# Mutational analysis of an antibody interface with an LTXXQ motif protein

A proline in a short loop between two helices marked the site examined here, on an LTXXQ motif family protein from Telmatospirillum siberiense. The binder was an antibody Fv. All structures and binding outcomes below were computed, not measured.

Target sequence: MLSADRAERRIRELHEKLGITQEQEGLWGTVAQTMRDNGKTFETSMADRSARLKDKNLTAVDDLKSFQVIADQHADGLKRLIPAFEELYAAMTPDQQKRADHVFGEHQRHAHMSHM

Starting Fv: VH: EVKLHQSGAELVNPGASVKISCKAPGYGSLLLLVEWVKQRPGHGLEWIGEIYTRSGKTNYNEKFKDKATFTADTSSNTAYMQLSSLTSDDSAVYYCAKGRFYYWGQGTTVTVSS VL: DIELTQSPSSMYASLGERVTITCKASQDISNRLNWFQQKPGKSPKTLIYHATTLMDGVPSRFSGSGSGQDYSLIISSLEFEDMGIYYCLQDYSSPFTFGGGTKLELK

Modelled complex:
Amino acid sequence: MLSADRAERRIRELHEKLGITQEQEGLWGTVAQTMRDNGKTFETSMADRSARLKDKNLTAVDDLKSFQVIADQHADGLKRLIPAFEELYAAMTPDQQKRADHVFGEHQRHAHMSHM
Amino acid sequence: EVKLHQSGAELVNPGASVKISCKAPGYGSLLLLVEWVKQRPGHGLEWIGEIYTRSGKTNYNEKFKDKATFTADTSSNTAYMQLSSLTSDDSAVYYCAKGRFYYWGQGTTVTVSS
Amino acid sequence: DIELTQSPSSMYASLGERVTITCKASQDISNRLNWFQQKPGKSPKTLIYHATTLMDGVPSRFSGSGSGQDYSLIISSLEFEDMGIYYCLQDYSSPFTFGGGTKLELK
């Protein structure tokens, strides 16, 4: 899950790397906005967790529950992102799809978990 | 190399319906946009229409709007075209294609008995 | 509807010969032109999309050119396996339409 600032950098990077055409900008816009929304949700949750970790009364169960909230938000973010990206991907040329497969495959290997 | 598999040949009576399937193999080949094409000797190739399999959005050639109906089953990575009220003019080879005509199925021959 | 006119409708050529097939659109289609090869009894195989971009696995002897209304498929040095019928298709405007085909036969 990317922070809001990192999400904007990733959005610009992907737009260029995927070679988004004028005809695809509408579909891309939906993907980009989903990435922005996911980034804001992640940033808020990390700030809330950081505040809770400063609480000296935090139990191990409380800590696990706070981690679960972040994991659930990541899953929900993917549930929203996947349909948007599928519509864009369907409109891509073979060359664009290969680039997309490479870009997402590379990101997966480096980060283990994509915040997109 | 993407390979699309279509259902087998059909010999049908006038007025009947037929449903043709188009499936991509399960590994690495999502069937997200499917084009359908008709080929007859003397009439060349004709675009029937397309389906976006996830949303179910369809675009039909007006010539075929009352003849063909597209559906899809995303869990099996399969698209379908149903042809209704068959006549001898519907005897043809029908192809599916993945994406904007990038990869083609092997074709399904439909023969309507006279 | 956009009409595509292919020329010639059929031709004979020798191995090693340079072959040019043309496709003329009834209006500007902004390079949204595909080329397909169909061998006897087989399904079409896409060679080129967006007028000039080769599909993976297509031999480099194939190329596409043109713009606006006028497009060409070029085989730089004909090989035996290149026999068949070649079609163009525009995906610029619905309904998408095909050319009439060009049958390529060896002498």

Residues are numbered sequentially along each chain. The prefixes H: and L: denote the binder's heavy and light chains, and target residues carry no prefix. Each step mutated the parent, the best design up to that point, and was compared with it.

## The proline loop and its flanks

Step 1 introduced L:T53R in CDR-L2, where the threonine had only grazed D95. The complex was predicted to be less stable. No reliable pose emerged, so the contacts did not explain why an arginine beside this acid was unhelpful.

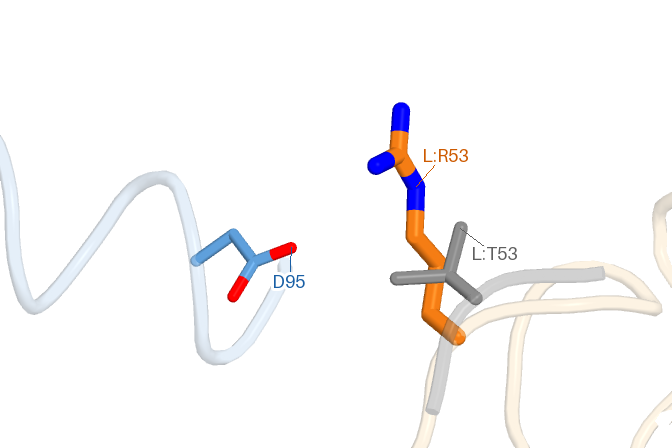
L:T53R beside D95, with the old side chain gray, the new one orange and the target blue. Dashes in these pictures mark polar contacts in a single prediction; only those that persist from model to model count as bonds in the text.

Step 2 combined H:L32Y, H:S55N, H:Y102F and L:R32T. H:L32 had rested against Y89 and A90, H:S55 had brushed E87, H:Y102 had covered T93 and P94, and L:R32 had formed a salt bridge with E23. Predicted binding dropped. The variant could not be placed with confidence; crowding near Y89 and removal of the charge facing E23 were both possible contributors.

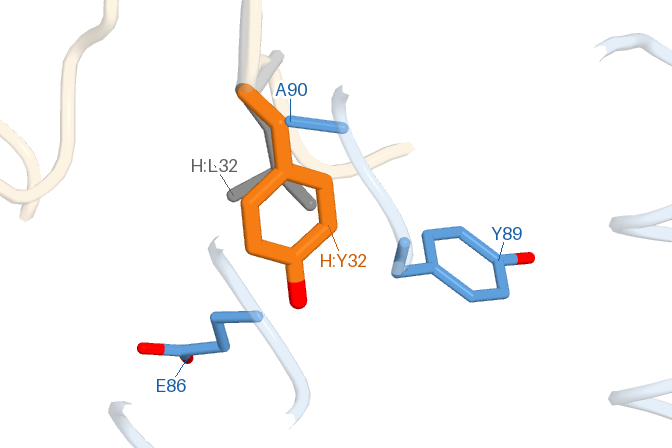
H:L32Y laid onto the parent's pose, with E86, Y89 and A90.

Step 3 isolated H:Y102F, at the CDR-H3 ring lying against T93 and P94. In silico, it looked like a downgrade, and the pose was uncertain. Since phenylalanine retains the ring, the hydroxyl probably mattered, although the starting contacts showed no partner for it.

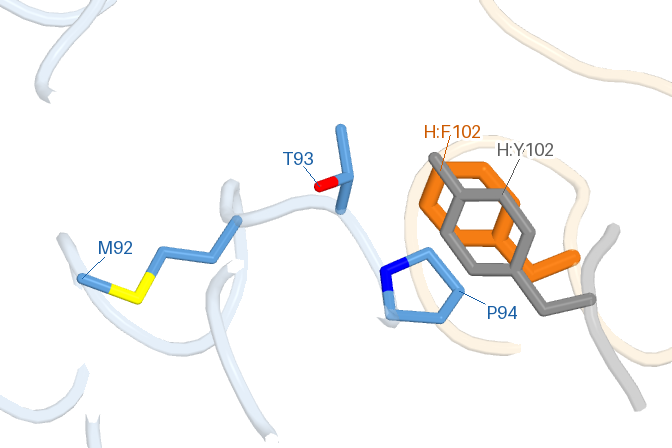
H:Y102F with M92, T93 and P94.

## CDR-H2 and the acidic helix

Step 4 made H:Y52E, replacing a CDR-H2 tyrosine that had leaned on A90. The modelled complex was less stable and had no dependable geometry. A carboxylate here plausibly sacrificed packing while being repelled by E86 and E87.

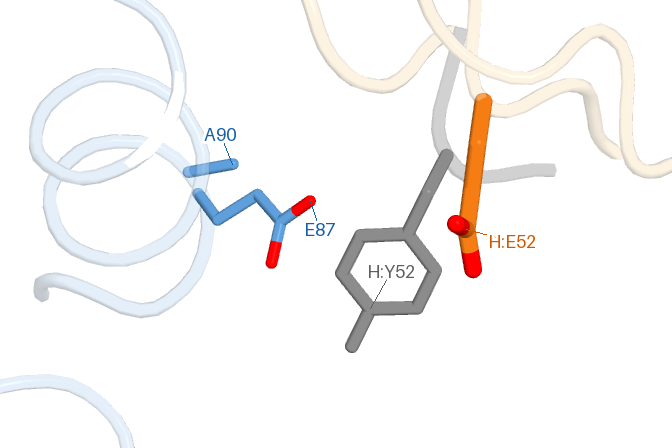
H:Y52E with E87 and A90.

Step 5 combined H:Y52R, at the same contact with A90, with H:F101L, L:R32K and L:F96Y. L:R32 had paired with E23, whereas neither phenylalanine had touched the target consistently. Computed binding stayed about level, and the parent was kept. H:R52 formed a salt bridge with E87 and L:K32 preserved the one with E23, so the added ion pair either contributed little or was offset.

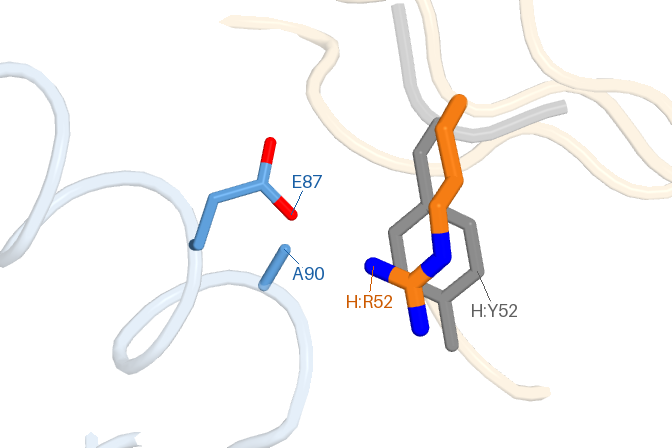
H:Y52R with E87 and A90.

Step 6 comprised H:L32I, H:S55R, H:Y102F and L:Y49F. H:L32 had met Y89 and A90, H:S55 had skimmed E87, and both tyrosines had lain against T93 and P94, with the framework residue L:Y49 also hydrogen-bonding to D95. The set was computed to be a downgrade, with no clear pose. H:Y102F had been unfavorable alone, so the other mutations could not be judged.

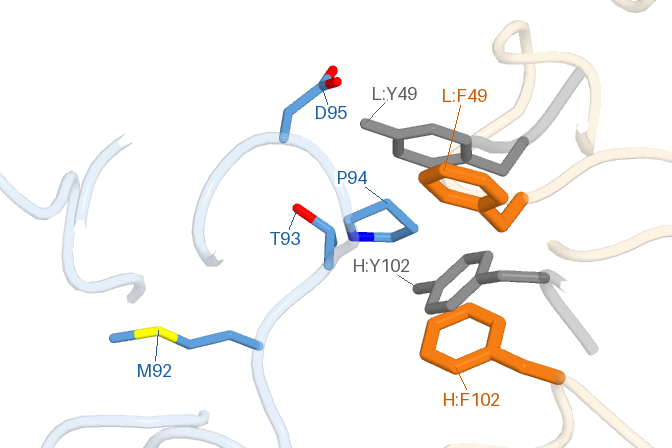
L:Y49F and H:Y102F with M92, T93, P94 and D95.

Step 7 combined H:Y52R, H:R54L and L:H50N. H:Y52 had contacted A90, H:R54 had packed and paired with E86, and L:H50 had just reached T93. The complex was predicted to be far more stable, and this variant became the parent.

The pose shifted. H:R52 lay along E86 and E87 and formed a salt bridge with the latter, while H:L54 packed against I82 and made a backbone hydrogen bond to E86. H:S55 also gained a backbone bond to E86, and H:L33 settled onto Y89 and A90. In exchange, H:L32 left A90, L:R32 left E23, and L:Y49 lost its bond to the D95 backbone. Moving the positive charge within CDR-H2 may have seated that loop better on the helix, but no mutation could be credited individually.

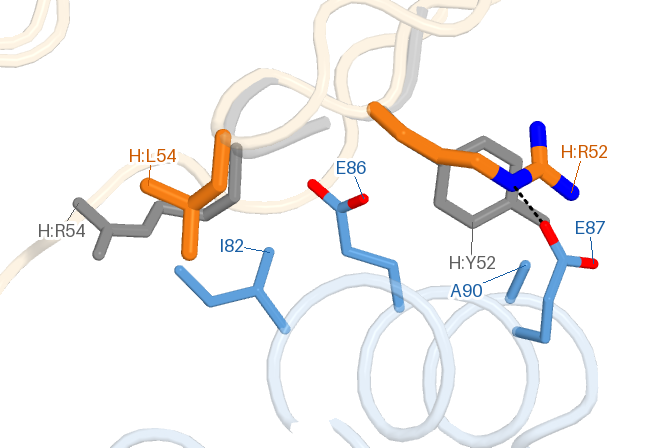
H:Y52R and H:R54L with I82, E86, E87 and A90, the old binder laid onto the new pose.

## The Y89 patch and the light-chain edge

Step 8 introduced H:L32F, H:T53I and H:Y102L. H:L32 had touched Y89 and H:T53 had grazed E86, while H:Y102 had packed against P94, Q97 and K98 and hydrogen-bonded to D101. Predicted binding dropped sharply, leaving no trustworthy pose. Loss of the tyrosine was a likely contributor, consistent with step 3, though extra bulk beside Y89 may also have mattered.

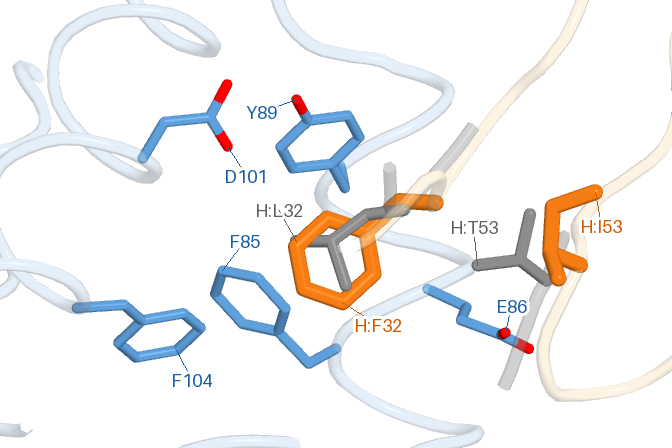
H:L32F and H:T53I with F85, E86, Y89, D101 and F104.

Step 9 combined H:L32P, H:R52W, L:Y49R and L:D56Q. The old residues had respectively touched Y89, engaged E86 and E87, covered T93 through D95, and held a like charge near D95. In silico, this was a large downgrade. The Fv adopted a different pose, with H:P32 on G26 and L27 and H:W52 on E23, Q24 and L27. L:R49 merely brushed A90, as L:Q56 did K79 and P83. Disrupting the helix and loop contacts together probably made the original site untenable.

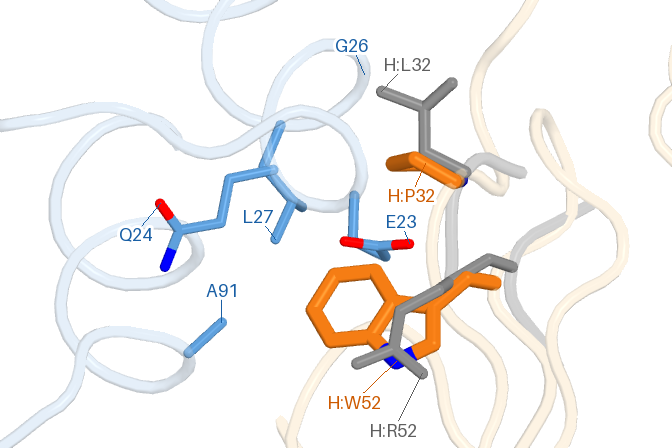
H:R52W and H:L32P with E23, Q24, G26 and L27, the old binder laid onto the new pose.

Step 10 made H:R100K, L:Y49L and L:M55Y. H:R100 had formed hydrogen bonds with A90 and Q97, L:Y49 had covered the loop and bonded to D95, and L:M55 had rested on P94. The modelled complex was less stable. H:K100 kept the arginine's bonds and added packing with P94 and Q97, and the light chain gained contacts at M92 and T93. However, L:L49 touched P94 and D95 without a hydrogen bond, L:Y55 lay against K98, and H:Y102 left P94. A poorer fit around the proline may have outweighed the gains.

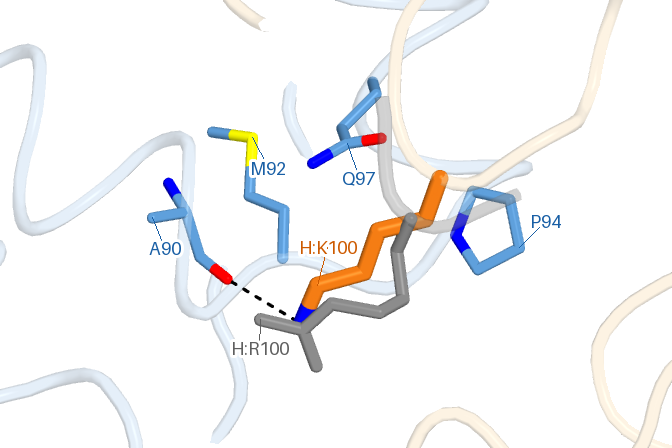
H:R100K with A90, M92, P94 and Q97.

Step 11 tested L:R32K alone, at a CDR-L1 arginine that no longer had a persistent target contact. Predicted binding rose, and the mutation was carried forward. The lysine had no steady partner either, and H:L54 lost its packing with I82, so the contacts did not account for the gain.

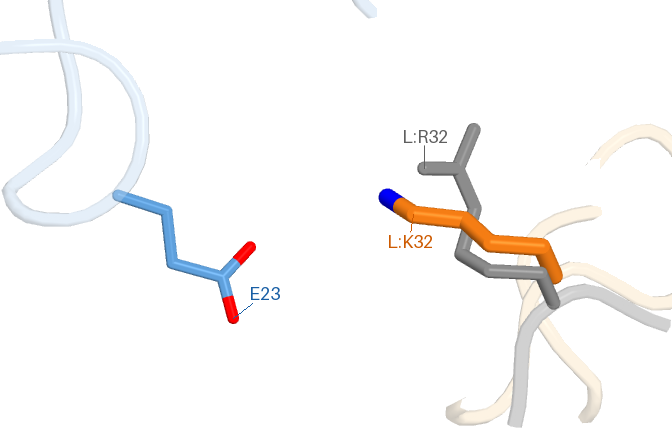
L:R32K with E23, the old binder laid onto the new pose.

## Heavy-chain loops along both helices

Step 12 combined H:L30Y, H:L54V and H:Y102L. In the new parent, H:L30 had packed against D101 and bonded to it through the backbone, and H:L54 had made its backbone bond to E86. H:Y102 had covered T93, P94 and Q97 while hydrogen-bonding to the M92 backbone. The computed result was a severe downgrade with an unresolved pose. Leucine could supply neither the tyrosine's ring nor its hydroxyl, a likely cause that this step did not isolate.

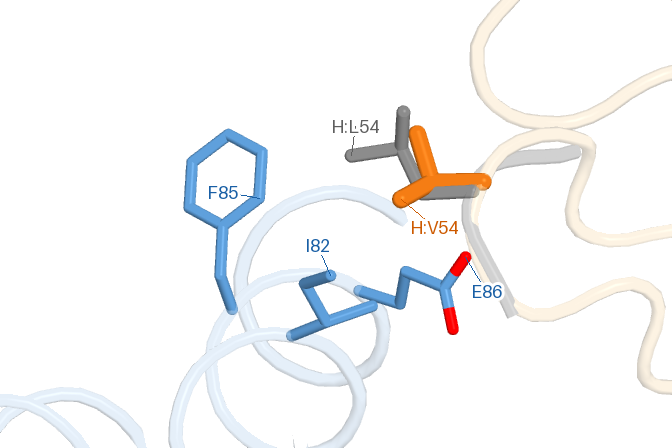
H:L54V laid onto the parent's pose, with I82, F85 and E86.

Step 13 introduced H:R52Y, H:S55A and H:K98R. H:R52 had lain on E86 and paired with E87, H:S55 had hydrogen-bonded to E86, and H:K98 had bonded to Y89 and paired with D101. The complex was predicted to be much less stable, and no placement was convincing. CDR-H2 had lost a charge and a hydroxyl suited to the glutamates, and arginine may have fitted poorly between Y89 and D101.

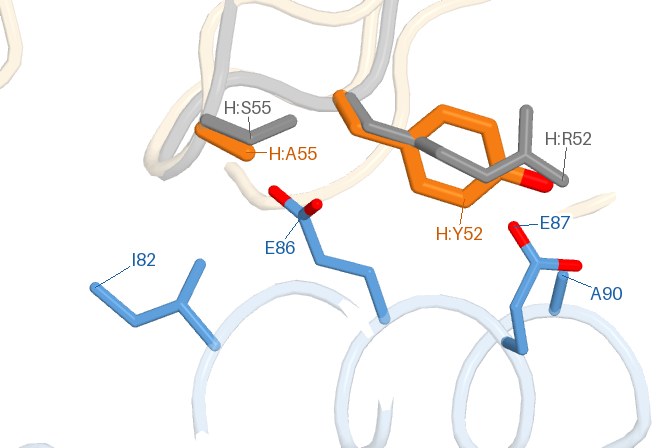
H:R52Y and H:S55A laid onto the parent's pose, with I82, E86, E87 and A90.

Step 14 comprised H:R52A, H:R100Y and L:Y49F. H:R52 had engaged E86 and E87, H:R100 had only skimmed A90 and Q97 in this parent, and L:Y49 had covered T93 and P94. Modelled binding fell steeply, without a reliable pose. Removal of H:R52 was shared with steps 9 and 13, which implicated its salt bridge without proving it responsible.

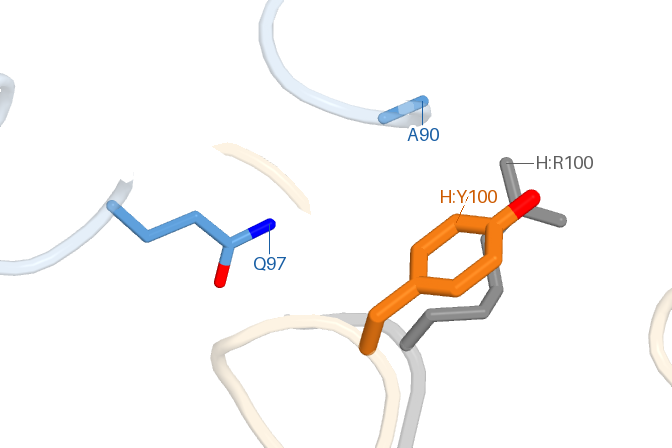
H:R100Y laid onto the parent's pose, with A90 and Q97.

## Positions in and behind the contact surface

Step 15 isolated H:F101L, at a CDR-H3 residue with no lasting target contact. In silico, it looked about neutral, and the parent was retained. The leucine likewise stayed clear of the target, suggesting that the ring was dispensable.

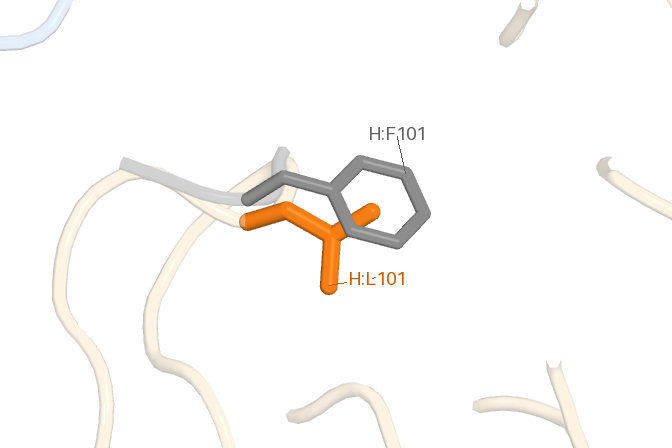
H:F101L, with no target residue close enough to draw.

Step 16 made H:V34A in CDR-H1, where the valine had also lacked a regular target partner. The predicted complex was less stable. Alanine made no steady contact, but H:L30 released D101 and H:K98 lost its bond to Y89. New contacts of H:L54 with I82, H:R100 with Q97 and H:Y102 with D101 apparently did not compensate. The valine probably supported the neighboring loops from beneath.

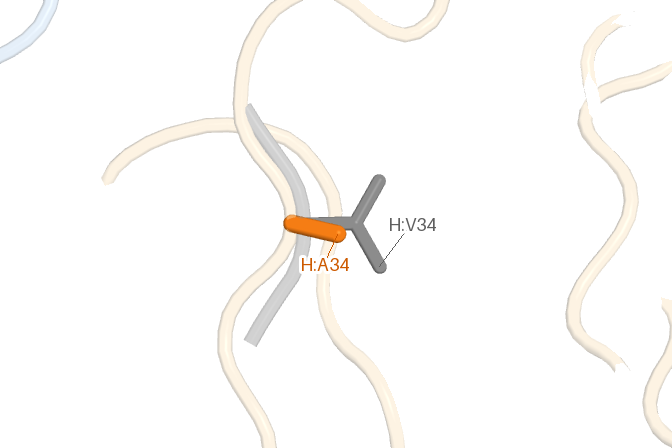
H:V34A, with no target residue close enough to draw.

Step 17 combined H:L32I, H:F101L, L:D91H and L:F96Y. Of the old residues, only H:L32 had consistently touched the target, at Y89. Predicted binding rose, and all four mutations were kept. H:I32 remained on Y89 and the other three still lacked steady contacts, while H:Y27 gained packing with R109 and H:L54 with E86. The benefit may have come from indirect loop adjustments and could not be assigned to one mutation, although H:F101L alone had been about neutral.

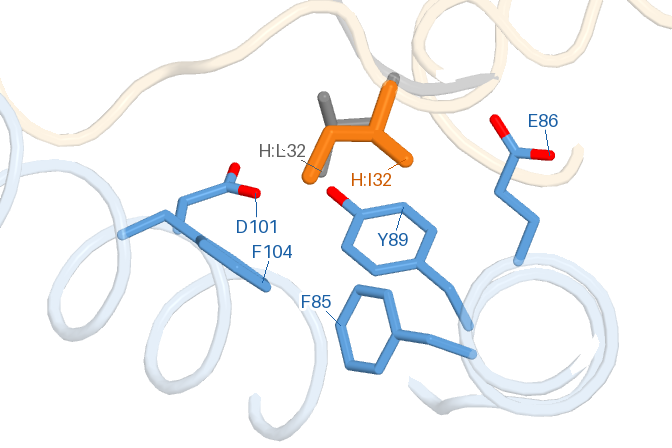
H:L32I with F85, E86, Y89, D101 and F104.

## The interface as a whole

The design from step 17 was the best overall, with a confidently modelled interface and far better predicted binding than the start. It carried H:L32I, H:Y52R, H:R54L, H:F101L, L:R32K, L:H50N, L:D91H and L:F96Y.

Final Fv: VH: EVKLHQSGAELVNPGASVKISCKAPGYGSLLILVEWVKQRPGHGLEWIGEIRTLSGKTNYNEKFKDKATFTADTSSNTAYMQLSSLTSDDSAVYYCAKGRLYYWGQGTTVTVSS VL: DIELTQSPSSMYASLGERVTITCKASQDISNKLNWFQQKPGKSPKTLIYNATTLMDGVPSRFSGSGSGQDYSLIISSLEFEDMGIYYCLQHYSSPYTFGGGTKLELK

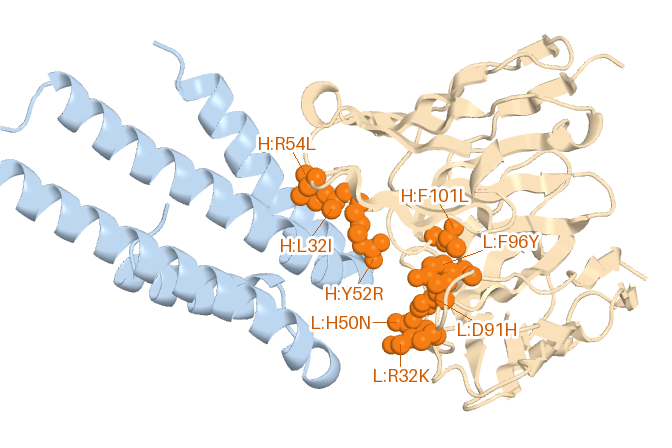
The final complex, with the target pale blue, the binder pale orange and the side chains that differ from the start as orange spheres.

Along the acidic helix, the predictions favored positive charges facing E87 (H:R52 and H:K57), a small hydroxyl bonding to E86 (H:S55), and a leucine against F85 and E86 (H:L54). Aliphatic side chains suited the adjacent patch, with H:I32 on Y89 and H:L33 on Y89 and A90. On the following helix, H:K98 paired with D101, H:L30 covered D101 and F104, and H:Y27 reached G105 and R109. Around P94, the preferred arrangement was tyrosine at H:102 and L:49 with methionine at L:55, the evidence being most direct for H:Y102. Lysine was favored at L:32, where it paired with E23 in the final model.

Single mutations argued against glutamate at H:52, arginine at L:53, removing the H:Y102 hydroxyl, and trimming H:V34 to alanine. Aromatic residues or proline at H:32, and replacements of H:R52 or L:Y49, also accompanied weaker predicted binding, but were tested only in combination.